Client: Which surface of the target does this nanobody cover? The target is a zinc-ribbon domain-containing protein from Phaeocystidibacter.

Target sequence: MIFFFSIGDRRHNDHGPLDEELCPFCNESHFRVLSLVRYWVTVFFIPILPYRTIWVSRCTYCSGETEIEEGELPHLKSRSDILQKAVDEDWSEEQLEDALNQSRHL

Starting nanobody: QVQLQESGGGLVQPGGSLRLSCAASGRIDSIYAMSWFRQAPGKEREFVATAQWSDGRTFYADSVQGRFTVSRDNAKNTVYLQMNSLKPEDTAVYYCAILAEIEPGVYRYYWGQGTQVTVSS

Backbone model:
């Protein structure tokens, strides 16, 4: 049994919501979450060195994850921020559609 | 590493049929699913159909259910989309995608270049 160090410890930080879509793992439509995943070197069960960061889309039902390509990330972050604001401020469908259309011009 | 090439697109009349093919090449160690997506001008890319690699189960978007059939040939690492009873609304660029496990627990989509399907009188 080895307790001195470990590599590949994953830590999740959720950024915000994404749209509902068919999940490739459970094959049902569920909402997705944009999440940051950091990989750590752990010594004596203490994470001390972050060495890898990826972004994933995670199914809210089954927790299945797909890696997000670096080029898509700015678009998905922007979309996630808009969706979160719409929920927080109780926007109408028209307000949400307007905001999403404006973000496409960026 | 993984390269996808779609073929079989074209112009067809409403009610017609087309068969799309997608051949995968390169290092394909752990395919989870092969799928079809489409994107019409001015719209978001949408899911069309998928075939799971291990058991061959298939899943379809409601808009194509009963009209489209996805199938696979594991020996050739190829997925097919048979499109019947085509409608003008099916006009789009069709993309093949592979969902692969690149590391234990880490899955990534690989995309083809797309093939145009136009349904018009």

Consultant: It covers a target loop containing Pro24 and Phe25, along with nearby strands. These mix hydrophobic and aromatic residues, such as Leu22, Tyr39, Ile54 and Val56, with polar and charged ones, such as Asn27, Arg52 and Glu67. All the structures and outcomes here are computed predictions, not assay results. Numbering is sequential along each chain and follows no antibody scheme. Each trial is made from, and compared with, the best design so far, called the parent.

Client: The first trial is Phe59Arg, in the binder's CDR2. The phenylalanine rests against target Asn27. What happens?

Consultant: The variant is a better predicted binder and becomes the parent. Arg59 still meets Asn27. Elsewhere, binder Glu103 gains contact with target Ile54, and the backbone of binder Pro104 hydrogen-bonds to target Tyr39, although binder Arg108 also nears the like-charged target Arg52. A flexible, polar side chain may suit this spot better than a hydrophobic ring.

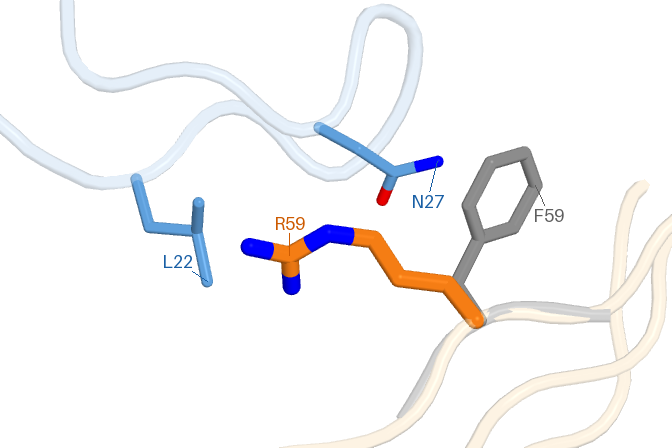
Phe59Arg near target Leu22 and Asn27, with the old binder laid onto the new pose, the old side chain gray, the new one orange and target residues blue. Only one of the repeated predictions is pictured each time, with dashes for its possible hydrogen bonds; the discussion ignores those that don't recur across predictions.

Client: What about Gly105Asn with Arg108Lys, in CDR3? Gly105 grazes target Arg10 and Glu65, while Arg108 forms a salt bridge with target Glu67 and lies near Arg52.

Consultant: The pair is predicted to bind worse, so the parent stays. Asn105 finds no steady partner, and Lys108 touches target Glu69 instead of pairing with Glu67. Binder residues 59, 102 and 103 also lose contacts, though Leu99 gains one. The missing salt bridge may matter, but the two substitutions cannot be separated.

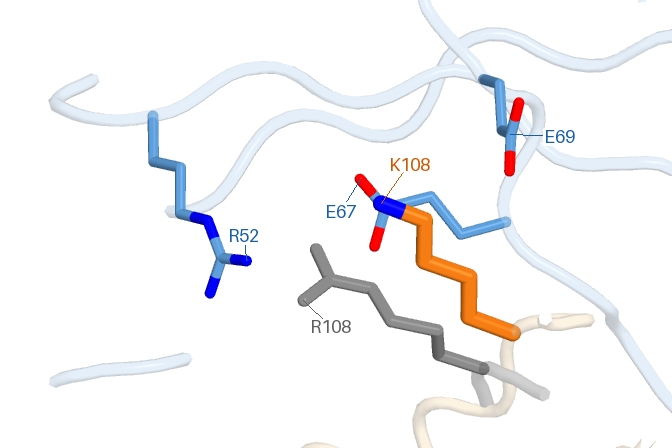
Arg108Lys with target Arg52, Glu67 and Glu69.

Client: Next come Tyr32Asp in CDR1 and Leu99Val in CDR3. Tyr32 lies against target Phe25 and hydrogen-bonds to its backbone, and Leu99 covers target Pro24 and Phe25.

Consultant: This is a far poorer predicted binder, and it is dropped. It cannot be placed reliably on the target, so its contacts are unknown. Both substitutions plausibly remove nonpolar cover from Phe25, and one puts a charge beside it.

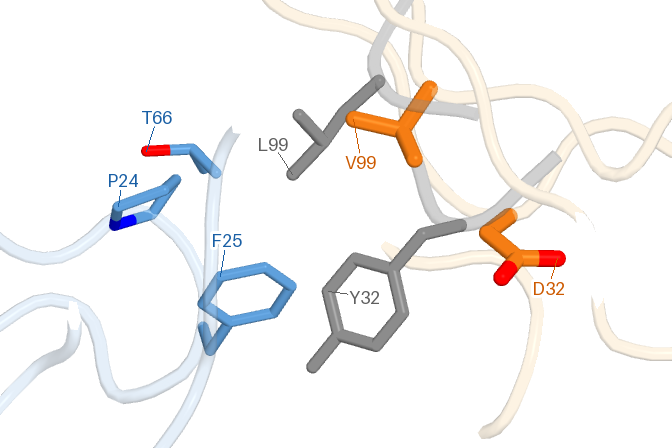
Leu99Val and Tyr32Asp on the parent's pose, with target Pro24, Phe25 and Thr66.

Client: How does Glu103Ile fare? This CDR3 glutamate touches target Tyr39, Arg52 and Ile54, forming a salt bridge with the arginine.

Consultant: It is predicted to be harmful and is not kept. Ile103 touches the same residues without the salt bridge, and binder Pro104 loses a backbone hydrogen bond to target Arg10. Binder Arg108 no longer lies near Arg52, but neither that relief nor the branched side chain seems to repay the losses.

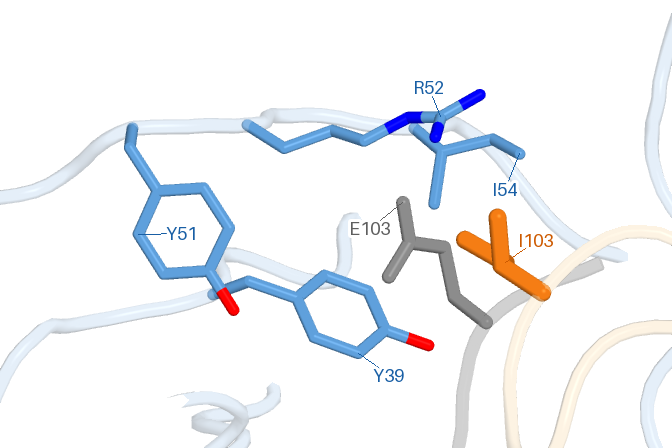
Glu103Ile among target Tyr39, Tyr51, Arg52 and Ile54.

Client: And Leu99Tyr with Glu103Tyr? The leucine sits on target Pro24 and Phe25, the glutamate on target Tyr39, Arg52 and Ile54.

Consultant: The variant is predicted to bind far more weakly and is set aside. No dependable bound arrangement emerges. A ring at 99 might crowd the target loop, but this trial alone cannot say which tyrosine is responsible.

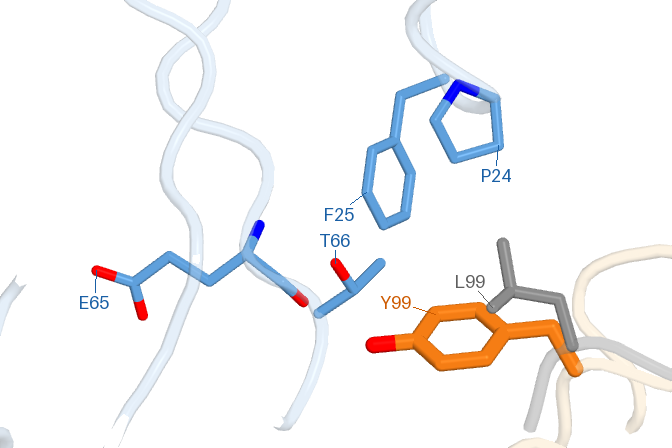
Leu99Tyr on the parent's pose, near target Pro24, Phe25, Glu65 and Thr66.

Client: What of Ile102Asp with Pro104Val, in CDR3? Ile102 leans on target Glu67. Pro104 lies against target Tyr39, and its backbone hydrogen-bonds to that residue and to target Arg10.

Consultant: Together they are predicted to be very harmful, and neither is kept. The model of the complex is too uncertain to read. Aspartate could repel Glu67, while removing proline could loosen the shape of CDR3.

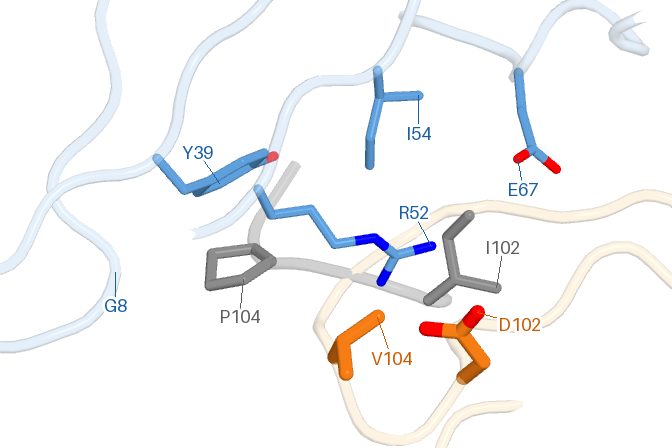
Pro104Val and Ile102Asp on the parent's pose, with target Gly8, Tyr39, Arg52, Ile54 and Glu67.

Client: What does Leu99Phe do by itself, where the leucine meets target Pro24 and Phe25?

Consultant: It gives a far poorer predicted binder with no reliable placement, so leucine stays. This time the effect belongs to position 99 alone. Since phenylalanine is also hydrophobic, the site probably depends on leucine's particular size and shape.

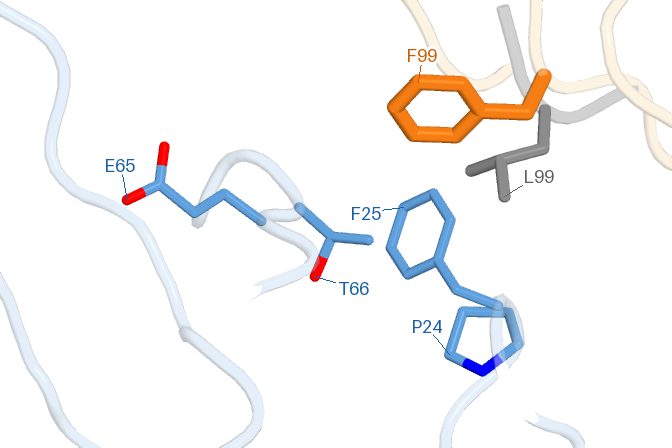
Leu99Phe on the parent's pose, beside target Pro24, Phe25, Glu65 and Thr66.

Client: Then there is Tyr32Pro with Gly105Asp. Tyr32 contacts target Phe25 and bonds to its backbone, and Gly105 just brushes target Arg10 and Glu65.

Consultant: This design is predicted to bind much worse and is discarded. Its position on the target is unresolved. Proline removes the aromatic ring and may distort CDR1, while aspartate could strain CDR3 or repel Glu65.

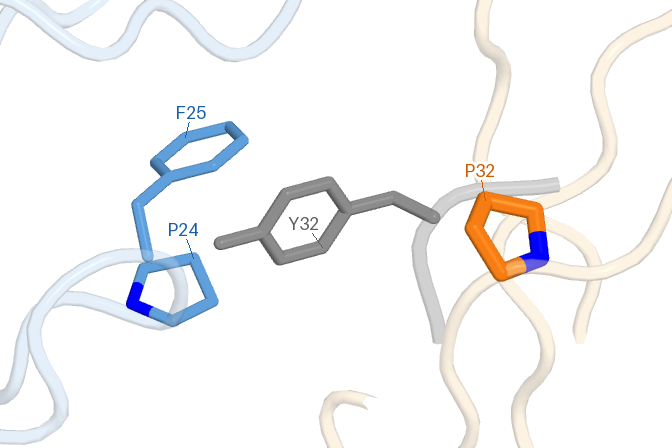
Tyr32Pro on the parent's pose, with target Pro24 and Phe25.

Client: What about Tyr32Gly with Tyr107Leu? Both tyrosines touch target Phe25. Tyr32 also bonds to its backbone, and Tyr107, in CDR3, makes backbone-to-backbone hydrogen bonds with target Glu65 and Glu67.

Consultant: The pair is predicted to bind far more weakly, leaving the parent in place. There are no trustworthy new contacts to inspect, but taking two rings away from Phe25 probably leaves it poorly enclosed.

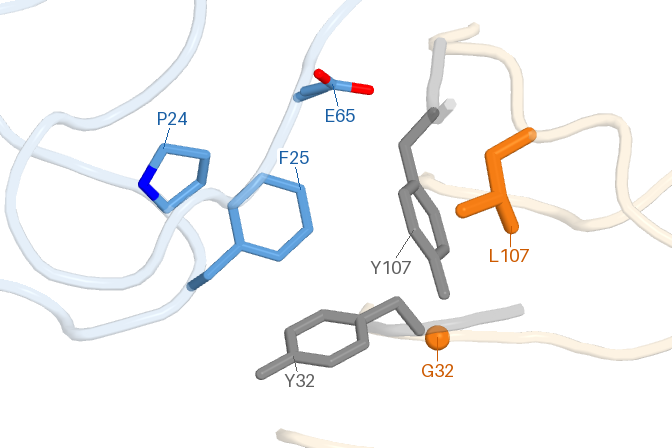
Tyr107Leu and Tyr32Gly on the parent's pose, with target Pro24, Phe25 and Glu65.

Client: And Leu99Trp with Val106His? Leu99 covers target Pro24 and Phe25, while Val106, also in CDR3, nestles against target Ile54, Val56 and Glu67.

Consultant: The combination is predicted to be very harmful and is dropped. It yields no convincing complex. Tryptophan may be too bulky, as phenylalanine seems to be, and histidine brings a polar ring to a partly hydrophobic patch.

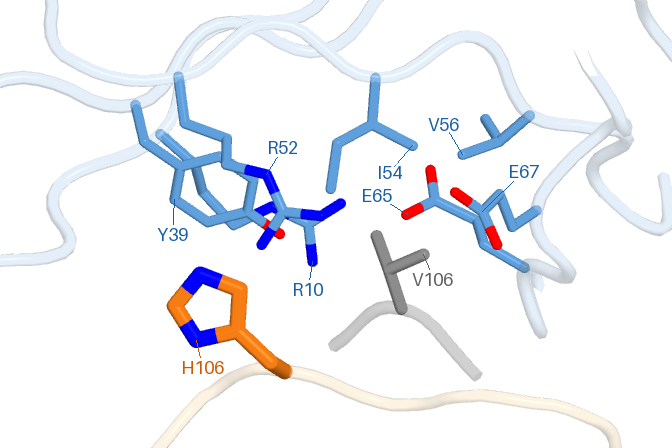
Val106His on the parent's pose, with target Arg10, Tyr39, Arg52, Ile54, Val56, Glu65 and Glu67.

Client: How about Glu103Tyr with Tyr109Met? Glu103 pairs with target Arg52 and touches Tyr39 and Ile54. Tyr109, in CDR3, rests on target Pro24.

Consultant: This variant is predicted to bind more tightly, and both substitutions carry forward. Tyr103 meets the same three target residues, and Met109 stays on Pro24. As with isoleucine at 103, the salt bridge goes, along with binder Pro104's bond to target Arg10 and binder Arg108's closeness to Arg52. A broad ring may compensate by lying well against arginine and tyrosine, though the gain could equally come from methionine. The result also points to Leu99Tyr as the likelier problem in the earlier double-tyrosine trial.

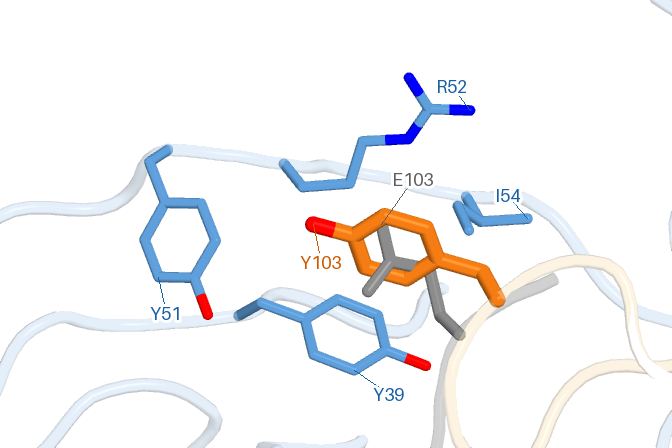
Glu103Tyr among target Tyr39, Tyr51, Arg52 and Ile54.

Client: Next is Ala33Asn with Tyr107His. Ala33, in CDR1, has no lasting target contact. Tyr107 touches target Phe25 and pairs with the backbone of target Glu65 and Glu67.

Consultant: The result is a better predicted binder and the new parent. Asn33 adds a hydrogen bond to the backbone of target Pro24, while His107 keeps the tyrosine's contacts. An amide reaching a partner that alanine cannot is a plausible explanation, but neither substitution is tried alone.

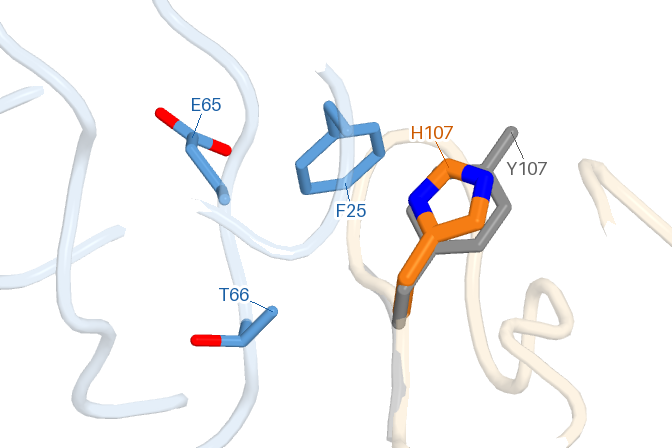
Tyr107His with target Phe25, Glu65 and Thr66.

Client: What follows from Thr50Ser with Leu99Lys? Thr50, in CDR2, touches target Asn27, and Leu99 still sits on target Pro24 and Phe25.

Consultant: The design is predicted to bind far worse and is not kept. It settles into no clear pose. Burying lysine's charge against two nonpolar rings would probably be costly, although losing threonine's methyl group may contribute.

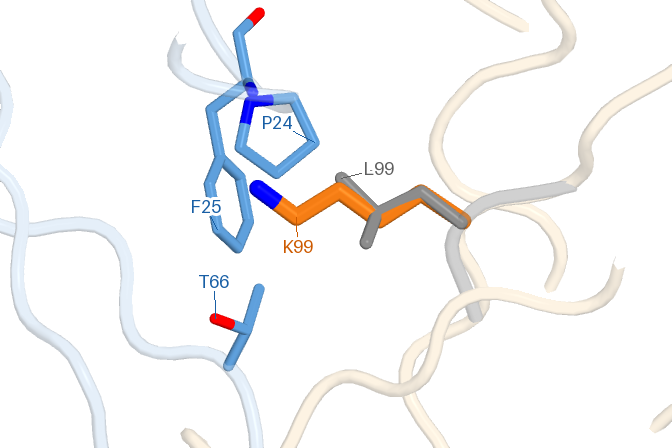
Leu99Lys on the parent's pose, with target Pro24, Phe25 and Thr66.

Client: And Val106Ile alone? The valine contacts target Ile54, Val56 and Glu67.

Consultant: It is predicted to be harmless but no real help, so valine remains. Ile106 keeps those contacts and also reaches target Glu65. There seems to be room for an extra carbon, with little reward for filling it.

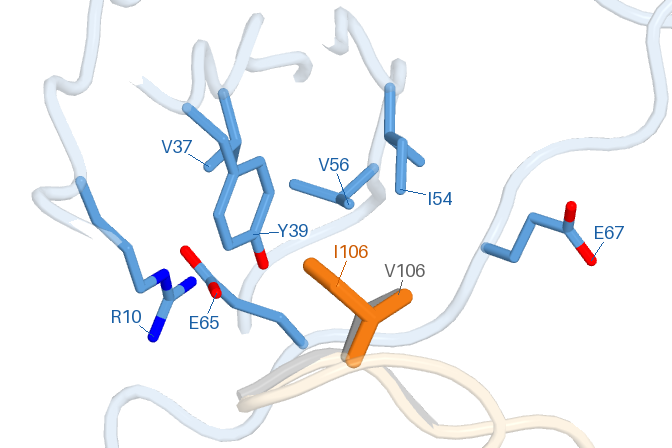
Val106Ile with target Arg10, Val37, Tyr39, Ile54, Val56, Glu65 and Glu67.

Client: What about Ala100Leu, at a CDR3 position with no steady target contact?

Consultant: Predicted binding is about the same, and the parent stands. Leu100 finds no steady partner either, so its added bulk presumably lies outside the interface.

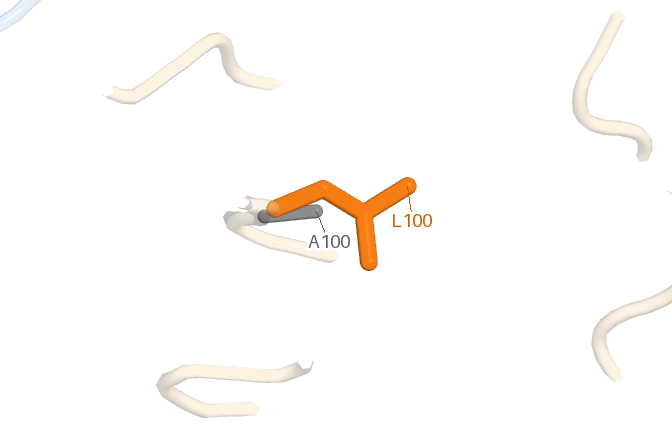
Ala100Leu, with no target residue close enough to be drawn.

Client: How does Asp29Ser with Val106Ile do? Asp29, in CDR1, has no regular partner on the target, and Val106 meets target Ile54, Val56 and Glu67.

Consultant: The variant is predicted to bind about as well as the parent, which is retained. Ser29 makes no steady contact, and Ile106 again adds target Glu65. The charge at 29 appears to matter little.

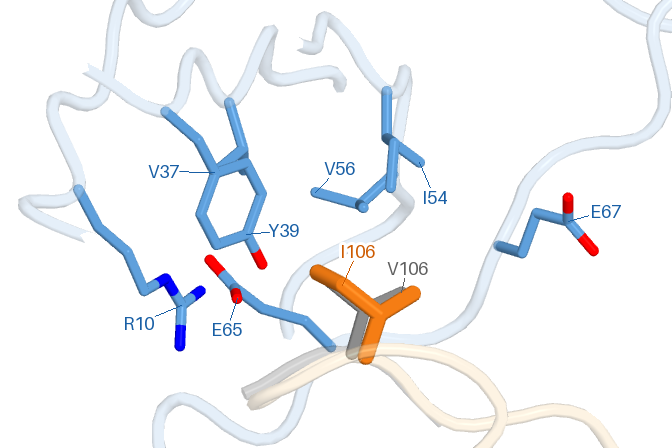
Val106Ile beside target Arg10, Val37, Tyr39, Ile54, Val56, Glu65 and Glu67.

Client: And Ile102Val with Val106Ile? Both original residues touch target Glu67, and Val106 also meets target Ile54 and Val56.

Consultant: The pair is predicted to be harmless, without a gain, and is not adopted. Val102 only skims Glu67, while Ile106 extends to target Glu65. Since Val106Ile alone is neutral, the fuller contact at 102 seems to contribute little.

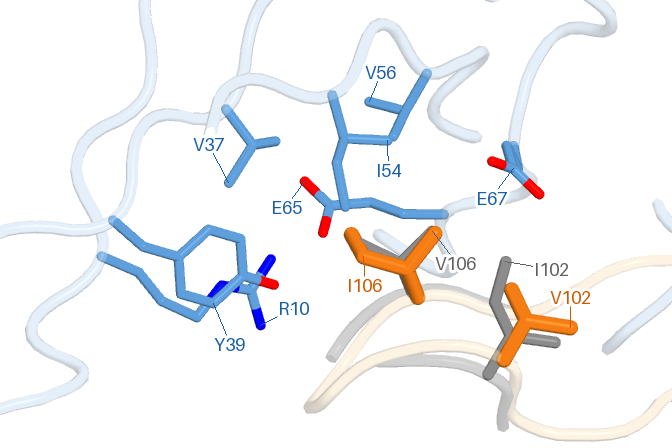
Val106Ile and Ile102Val with target Arg10, Val37, Tyr39, Ile54, Val56, Glu65 and Glu67.

Client: What of Ser54Asp with Val106Ile? Binder Ser54, in CDR2, lacks a steady contact, while Val106 lies on target Ile54, Val56 and Glu67.

Consultant: This is neither a better nor a poorer predicted binder, so the parent stays. Binder Asp54 does not engage the target, which probably explains why its charge is tolerated. Ile106 adds the same contact with target Glu65.

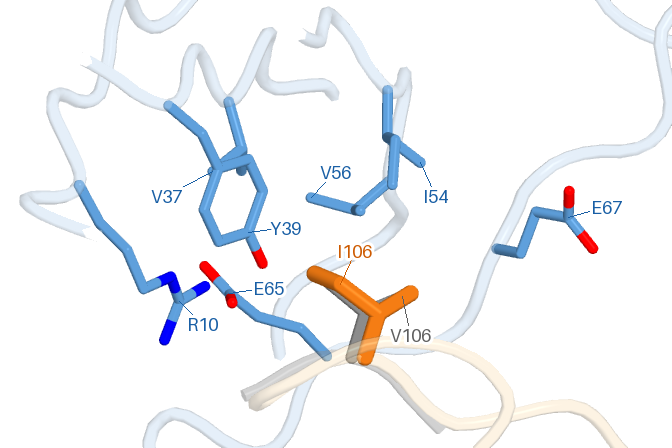
Val106Ile near target Arg10, Val37, Tyr39, Ile54, Val56, Glu65 and Glu67.

Client: How about Arg59Phe with His107Arg? In this parent, Arg59 lies against target Glu28 and forms a salt bridge with it. His107 touches target Phe25 and bonds to the backbone of target Glu65 and Glu67.

Consultant: The variant is predicted to bind far more weakly and is rejected. Phe59 loses the salt bridge and hardly reaches target Asn27, while Arg107 keeps the histidine's contacts. Binder Phe47 gains contact with target Leu22, and binder Thr50 hydrogen-bonds to Asn27. Losing the charge pair is a likely cause, consistent with the first trial, but arginine may also suit Phe25 less well than a ring does.

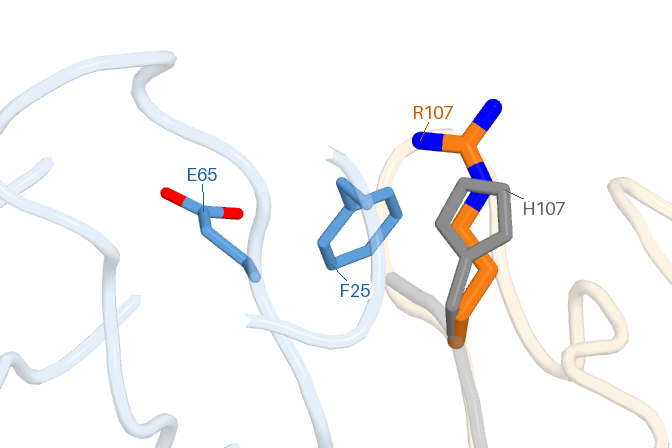
His107Arg with target Phe25 and Glu65.

Client: Which design comes out best overall?

Consultant: The one carrying Ala33Asn, Phe59Arg, Glu103Tyr, Tyr107His and Tyr109Met. It is a far better predicted binder than the starting nanobody, and its interface is modelled with confidence.

Final sequence: QVQLQESGGGLVQPGGSLRLSCAASGRIDSIYNMSWFRQAPGKEREFVATAQWSDGRTRYADSVQGRFTVSRDNAKNTVYLQMNSLKPEDTAVYYCAILAEIYPGVHRMYWGQGTQVTVSS

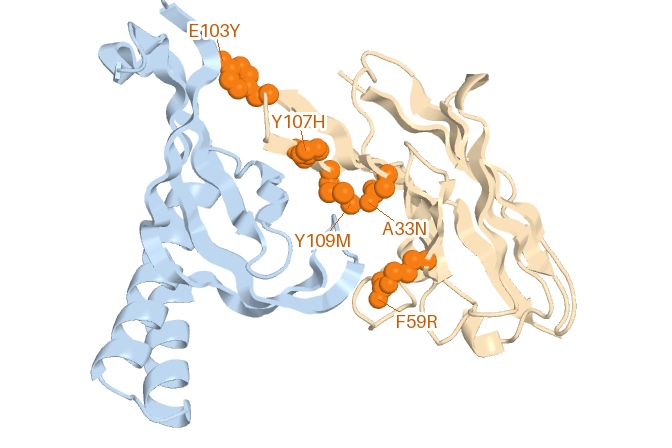
The whole final complex, with the target pale blue, the binder pale orange and side chains that differ from the start as orange spheres.

Client: So what does this target want from a binder?

Consultant: The predictions favor a close fit around target Pro24 and Phe25. On the binder, that means leucine at 99, rings at 32 and 107, a hydrogen-bonding asparagine at 33 and methionine at 109. Of these, only position 99 is tested alone.

Along the target's strands, they favor backbone pairing from binder 107 to target Glu65 and Glu67, and valine or isoleucine at 106 against target Ile54 and Val56. Binder Tyr103 and Pro104 cover the area around target Tyr39, while binder arginines at 59 and 108 pair with target Glu28 and Glu67, respectively. The substitutions tried at binder 29, 54 and 100, and valine at 102, leave predicted binding about the same.

Above all, the predictions argue against replacing binder Leu99: every variant doing so is predicted to bind far worse. They also disfavor isoleucine at 103 and phenylalanine at 59. On the less direct evidence of paired substitutions, they advise against removing binder Tyr32, Pro104 or Arg108, losing the ring at 107, putting histidine at 106, or placing aspartate beside the target's Glu65 and Glu67.